Binder design against a Streptomyces HMA domain

A histidine sits between two closely spaced cysteines, near the start of a helix, in our target, an HMA domain-containing protein from Streptomyces.

The target sequence, possibly one domain of the protein, is: MVENSSCCTPEASRQSGGTDVEVGAVTTTYRVTGMTCGHCEGAVSAEIGELAGVSSVQAIAATGLVTVTSKAPLDEESVRAAVDEAGYELVGQSA

The starting design, a 93-residue minibinder, is: SPELAIREFKRIVDDNYDLLRELNKEKMKAKKAGDEARMERLIEIARESIRDLKRSRREFKALGISSAEAEKAEEDAKAALREYNDILSDLEN

Co-folded model of the target and the binder:
Amino acid sequence: MVENSSCCTPEASRQSGGTDVEVGAVTTTYRVTGMTCGHCEGAVSAEIGELAGVSSVQAIAATGLVTVTSKAPLDEESVRAAVDEAGYELVGQSA
Amino acid sequence: SPELAIREFKRIVDDNYDLLRELNKEKMKAKKAGDEARMERLIEIARESIRDLKRSRREFKALGISSAEAEKAEEDAKAALREYNDILSDLEN
Repeated sequence: MVENSSCCTPEASRQSGGTDVEVGAVTTTYRVTGMTCGHCEGAVSAEIGELAGVSSVQAIAATGLVTVTSKAPLDEESVRAAVDEAGYELVGQSA
Repeated sequence: SPELAIREFKRIVDDNYDLLRELNKEKMKAKKAGDEARMERLIEIARESIRDLKRSRREFKALGISSAEAEKAEEDAKAALREYNDILSDLEN
């Protein structure tokens, strides 16, 4: 029957769909407006990086995209507050 | 009182805009003269000002004042943060 491994058969081979990855991290991309410079990238990254569970943040002013790696999906309002703290505005997730 | 807190925060925001004006003038002078030591000092001033303004924003928001005047002062503070970052980016190029 099952391969003895009860919890989740690693069947979804690619684990597509933004689902929890038990050993990995969740990567989410947000769209942020107002970033016009390299220092803006650092300001946004620092605030988001203080959120619990965040392991890395990459903000790219040229595209307005901010990619966040975390242990679990982040609360969008928490991300919005962090972006606001830096002085910028969260538009939403890039889908 | 909420009115006093708003007035004090607006004064802080106004002071930051006065400093931004001076930083932009000093930035232009330092760049024309090629005065790298002066530019480094301006960078430090801007960074310290960002840190102080963020702290003031957090303290003000913690008061939980809900009014259009408070919201406008907050938006003005956010815009000041963005202007400081623009100055830093220009100086650090």

Every structure and binding effect described here is computed, not measured. Target residues are always labelled as such; all other residues, and all substitutions, belong to the binder.

That histidine is target H39. From helix 3, the binder's N85 and L88 rest against it, while S89 touches target C37 and R82 lies along target G87 and Y88. The site also has an acidic side, where K54 pairs with target E47, R58 with target E85, and R57, K61 and K78 with target D84. Each variant is built on and compared with the reference, the best design so far, which is initially the starting design.

K54D+R55K+Y84F appears highly detrimental to predicted binding. In helix 2, K54 makes a salt bridge with target E47, so aspartate would turn attraction into repulsion. R55 and Y84 have no steady target contacts, which makes the charge reversal the likeliest cause. The variant has no reliable bound structure, and in such cases we can only reason from the reference's contacts.

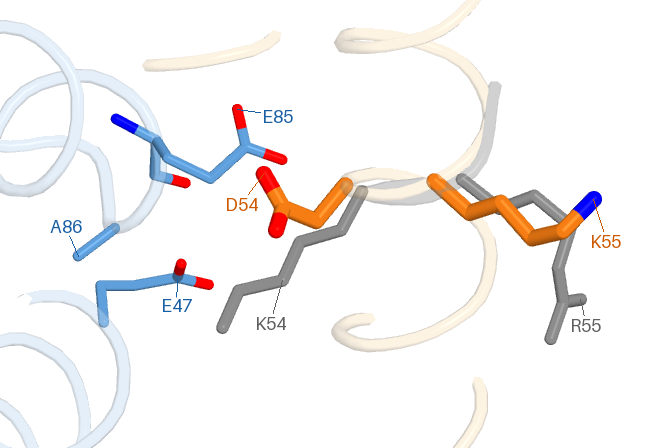
K54D and R55K overlaid on the reference pose near target E47, E85 and A86, with old side chains gray, new ones orange and target residues blue. Throughout, dashed lines are the polar contacts of just the one model drawn; the text follows the consensus of the predictions, so the two can differ.

Carrying D86K+S89D+E92Y, the design is predicted to bind far more strongly than the reference. In helix 3, K86 gives up a hydrogen bond to target T36. D89 still touches target C37 and adds hydrogen bonds to the backbone of target G38 and H39, plausibly because a carboxylate suits the exposed amides at a helix's start. Y92 lies against target H39, which glutamate only grazed. The credit cannot be divided, and all three substitutions enter the new reference.

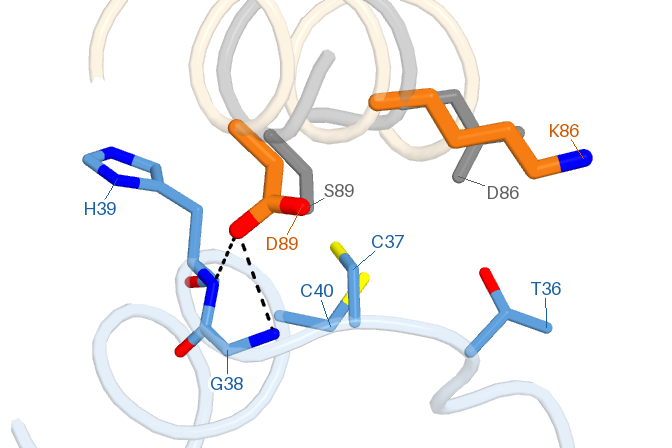
S89D and D86K beside target T36, C37, G38, H39 and C40.

The R57E+Y92E variant's computed affinity decreases sharply. R57, in helix 2, holds target D84 through both a salt bridge and a backbone hydrogen bond, and glutamate can supply neither. Y92E also removes the ring lying against target H39, so both sides of the interface may suffer.

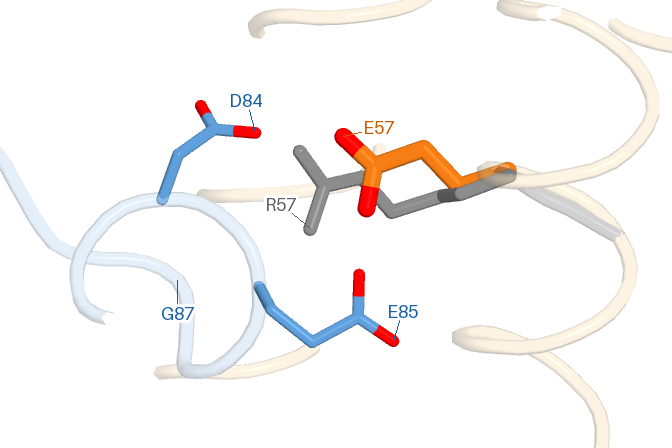
R57E overlaid on the reference pose near target D84, E85 and G87.

With L20I+M39K+E75K, modelled binding holds about steady. These positions, one in each helix, make no lasting target contact before or after. Elsewhere, K78 gains a hydrogen bond to the backbone of target Y88, without evident benefit. The substitutions are not kept.

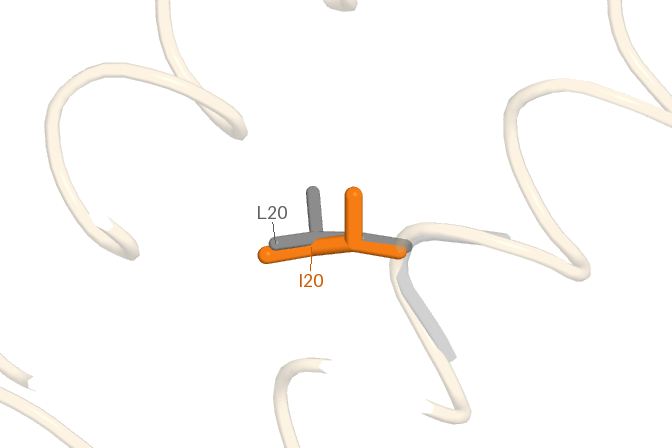
L20I, with no target residue close enough to draw.

R58H+R82D+K86I appears very damaging to predicted binding. Histidine is shorter than arginine and mostly neutral, a poor replacement in the salt bridge to target E85. Aspartate cannot donate the hydrogen bond that R82 gives the backbone of target G87. K86 only brushes the target, so the arginines are the likelier losses.

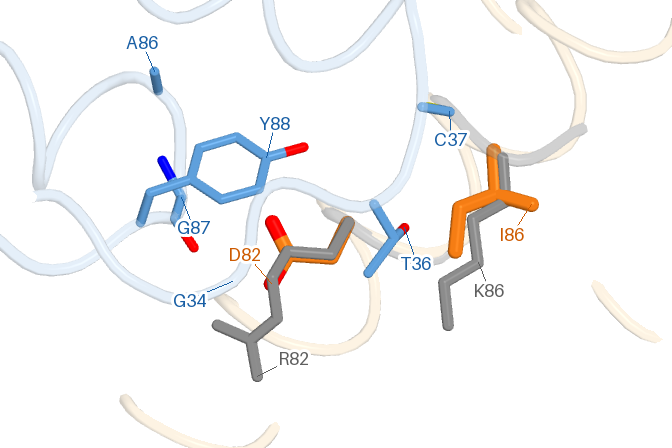
R82D and K86I overlaid on the reference pose near target T36, C37, G87 and Y88.

Carrying K54L+K78M+Y92L, the design is expected to bind much more weakly. Leucine and methionine retain some of lysine's hydrocarbon bulk but lack the charges that pair with target E47 and D84. Y92L also takes the flat ring away from target H39. Hydrophobic bulk alone seems a poor exchange for these contacts.

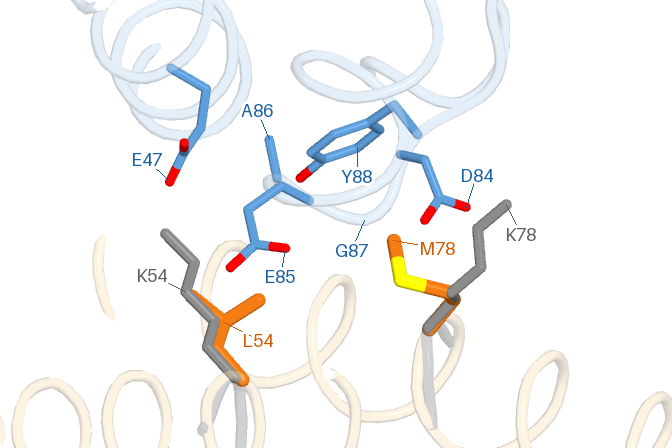
K78M and K54L overlaid on the reference pose near target E47, D84 and G87.

The R58I+L81V+L88G variant's predicted affinity falls steeply. Isoleucine cannot form a salt bridge with target E85. In helix 3, L81 rests on target G87 and L88 on target H39; valine shortens the first side chain and glycine deletes the second. All three replacements also favor helices less, which may add to the cost.

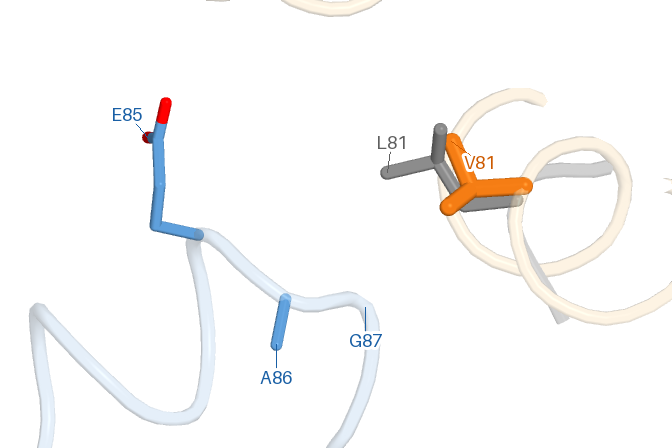
L81V overlaid on the reference pose near target E85, A86 and G87.

With R57Q+E74Y+R82L, modelled binding drops greatly. E74, in helix 3, places a negative charge near target D84, so tyrosine might relieve some repulsion. However, glutamine forfeits the R57 salt bridge to that same residue, and leucine's side chain cannot hydrogen-bond to target G87. Any relief is apparently outweighed.

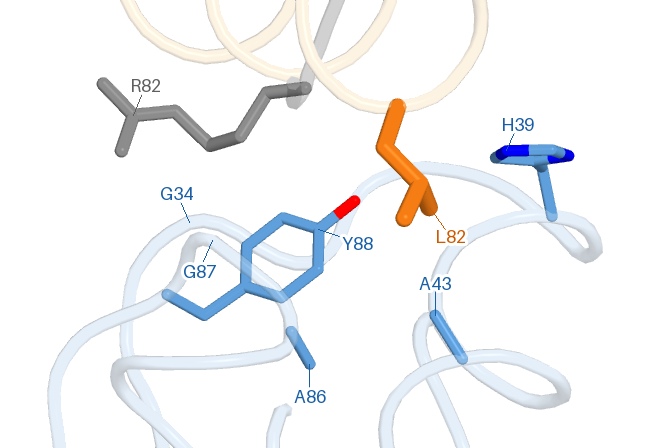
R82L beside target A86, G87 and Y88.

R57E+K86M appears strongly detrimental to computed binding. The charge reversal beside target D84 now comes with Y92 intact. Because K86 makes only glancing contact with target T36 and C37, this pair points more directly at R57, although it does not isolate it.

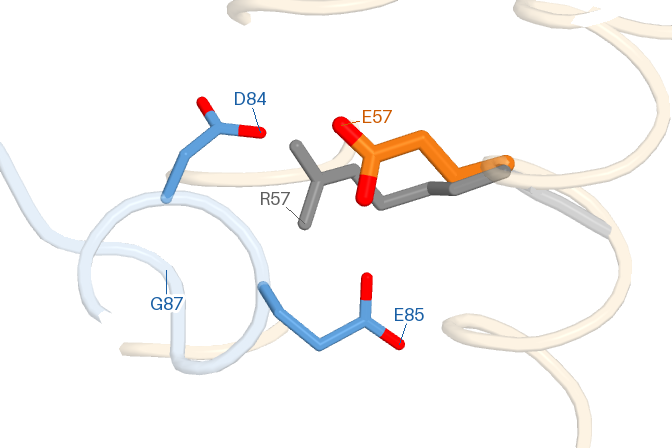
R57E superimposed on the reference pose beside target D84, E85 and G87.

Carrying R57Q+E74H+L81M, the design is predicted to be a far weaker binder. R82 stays this time, but position 57 again loses its charge beside target D84. Glutamine's ability to hydrogen-bond may be insufficient there, though histidine at 74 or a more flexible methionine against target G87 could also contribute.

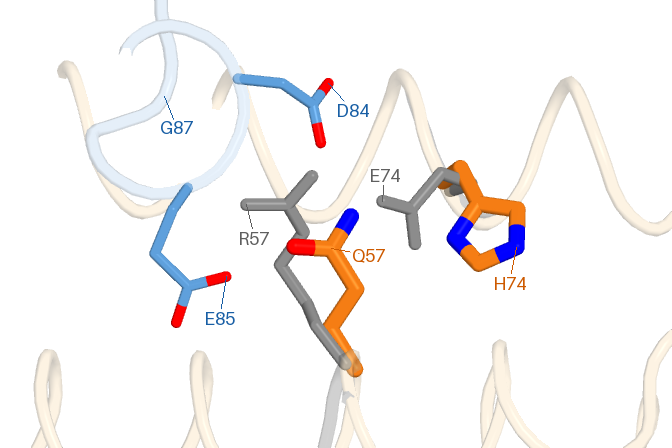
R57Q and E74H overlaid on the reference pose near target D84, E85 and G87.

The K54Y+R57H+N85K variant's expected affinity decreases sharply. Largely neutral rings replace the charged partners of target E47 and D84. N85, which touches target H39 and hydrogen-bonds to target Y88, becomes a lysine that may be too long for that space. Positive charge added here does not seem to compensate for charge removed from helix 2.

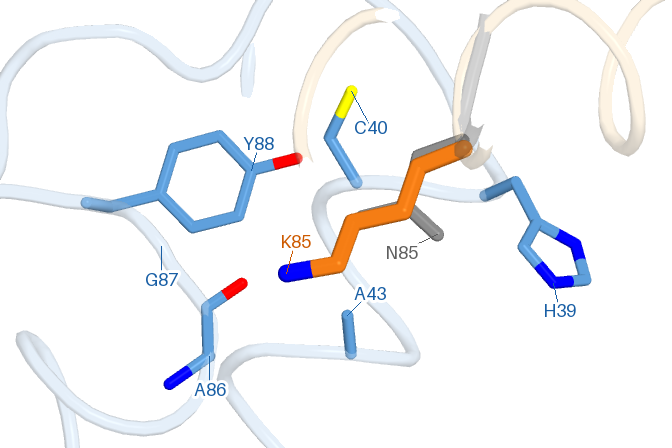
N85K overlaid on the reference pose near target H39, C40 and Y88.

With N85D+K86D+D89S, predicted binding falls far below the reference. Positions 86 and 89 return to their starting residues, removing the carboxylate that meets the backbone of target G38 and H39. N85D keeps asparagine's shape but trades its hydrogen-bond donor for a negative charge, which may disturb the contact with target Y88.

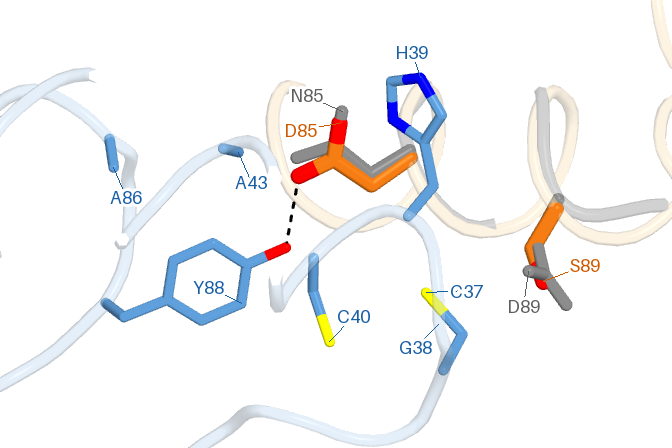
N85D and D89S beside target C37, G38, H39 and Y88.

R57A+K61Y appears severely detrimental to modelled binding. These residues lie one turn apart on helix 2, and both form salt bridges with target D84. Neither replacement is negative, which suggests that losing the attraction is costly even without introducing a repelling charge.

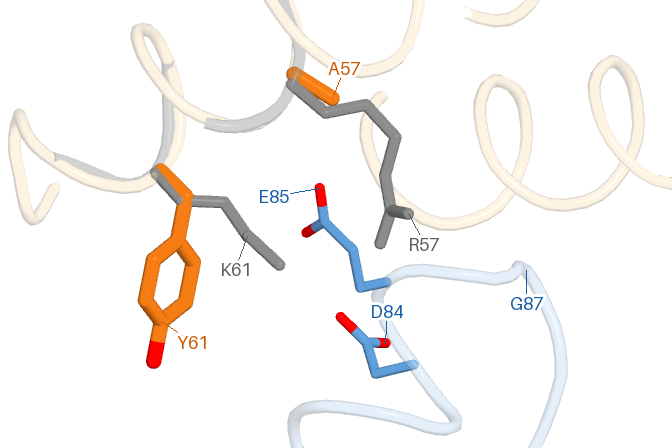
R57A and K61Y overlaid on the reference pose near target D84, E85 and G87.

Carrying K61V+E74R+D89S, the design is computed to bind much less well. Arginine at 74 could in principle complement target D84, but valine removes an existing salt bridge to it. Serine also takes away the carboxylate at the start of the target helix, so any merit of E74R is hidden.

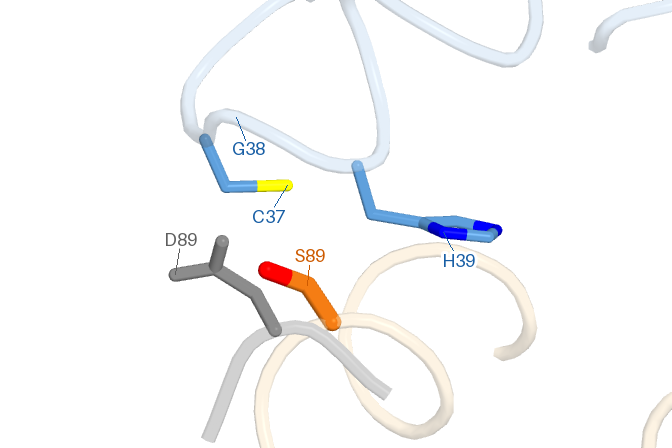
D89S beside target C37, G38 and H39.

The R58K+D89E variant's predicted affinity decreases greatly. Both charges are preserved, so geometry is the likely issue. Lysine lacks the broad, flat group that arginine offers target E85, and glutamate's extra carbon may carry its carboxylate past the backbone of target G38 and H39. Either substitution, or both, could be responsible.

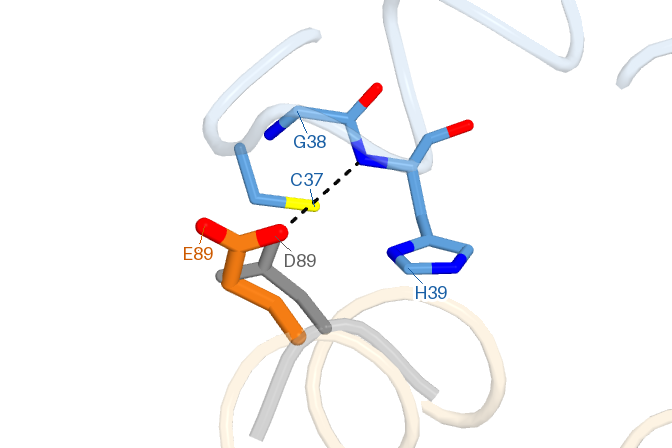
D89E beside target C37, G38 and H39.

With K54N+L81S+D89G, modelled binding drops steeply. Each side chain shrinks, removing the charge facing target E47, the hydrophobic cover over target G87 and the hydrogen-bond acceptor for target G38 and H39. With changes spread across the interface, no single one can be blamed.

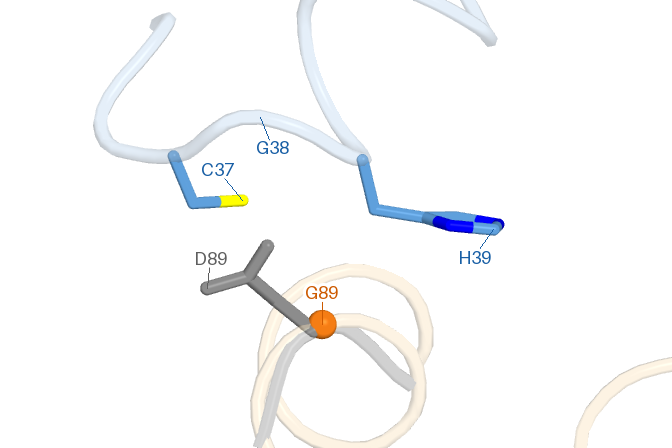
D89G overlaid on the reference pose near target C37, G38 and H39.

K54G+L81A appears very harmful to predicted binding. D89 remains, yet glycine offers nothing to target E47 and may loosen helix 2. Alanine is probably too short to reach target G87, which has no side chain with which to close the gap.

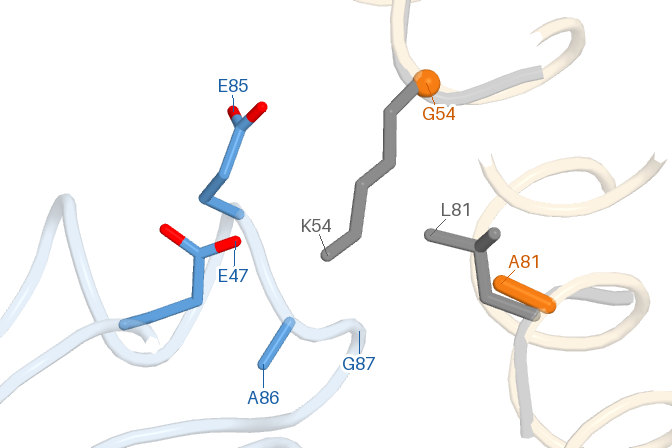
K54G and L81A overlaid on the reference pose near target E47, E85, A86 and G87.

Carrying Y17M+E74D, the design is predicted to bind more strongly than the reference. Position 17, in helix 1, has no steady target contact with either side chain, and D74 still puts a negative charge near target D84. A shorter side chain might ease that repulsion, but the contacts do not explain the gain. Both substitutions pass into the new reference.

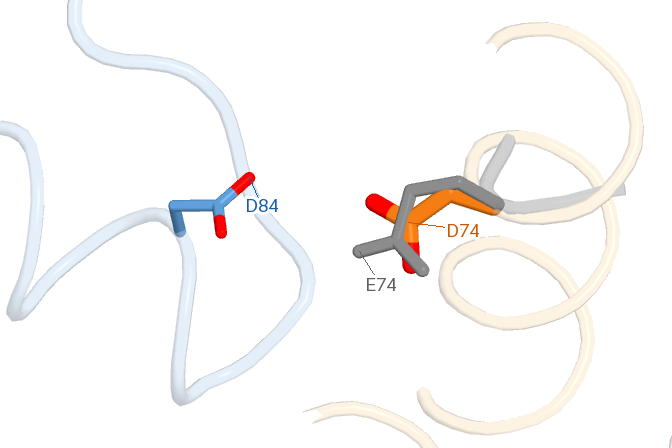
E74D beside target D84.

The L81I+R82K+N93Q variant's computed affinity falls sharply. Isoleucine branches closer to the backbone than leucine and may fit less well over target G87. Lysine keeps the charge of R82 but perhaps not its hydrogen bond to that glycine or its fit against target Y88. N93, at the chain's end, has no steady target contact and is a less likely cause.

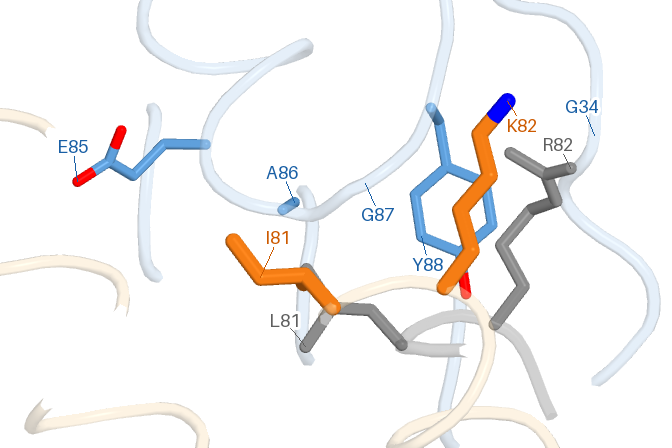
R82K and L81I beside target E85, A86, G87 and Y88.

The best design overall carries Y17M+E74D+D86K+S89D+E92Y. It has a confidently modelled interface and is predicted to bind far better than the starting design.

Its sequence is: SPELAIREFKRIVDDNMDLLRELNKEKMKAKKAGDEARMERLIEIARESIRDLKRSRREFKALGISSAEAEKADEDAKAALREYNKILDDLYN

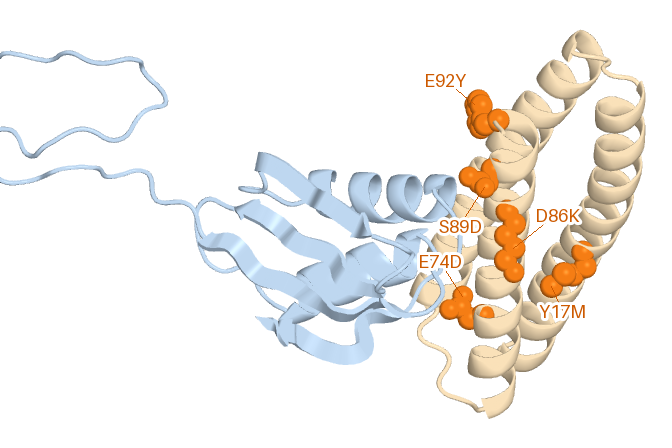
The final complex, with the target pale blue, the binder pale orange and side chains that differ from the start as orange spheres.

Against the acidic side of this target, the predictions favor long, positive side chains: K54 for target E47, R58 for target E85, and R57, K61 and K78 around target D84. Every variant that replaces R57 fares far worse, although each also carries other substitutions.

Along helix 3, they favor a close fit and well-placed hydrogen bonds. Leucine at 81 covers target G87, arginine at 82 reaches that glycine's backbone, and asparagine at 85 bonds to target Y88. Around target H39, the favored arrangement is leucine at 88, an aromatic ring at 92 and a short carboxylate at 89 that meets the backbone where the target helix begins.

The predictions argue against neutralizing or reversing the salt-bridging charges, and against trimming the contacting leucines. Even variants with conservative swaps at 58 and 89, or at 81 and 82, fare poorly, so length and shape seem to matter alongside charge. Because substitutions always come in groups here, these preferences are better supported as a set than one by one.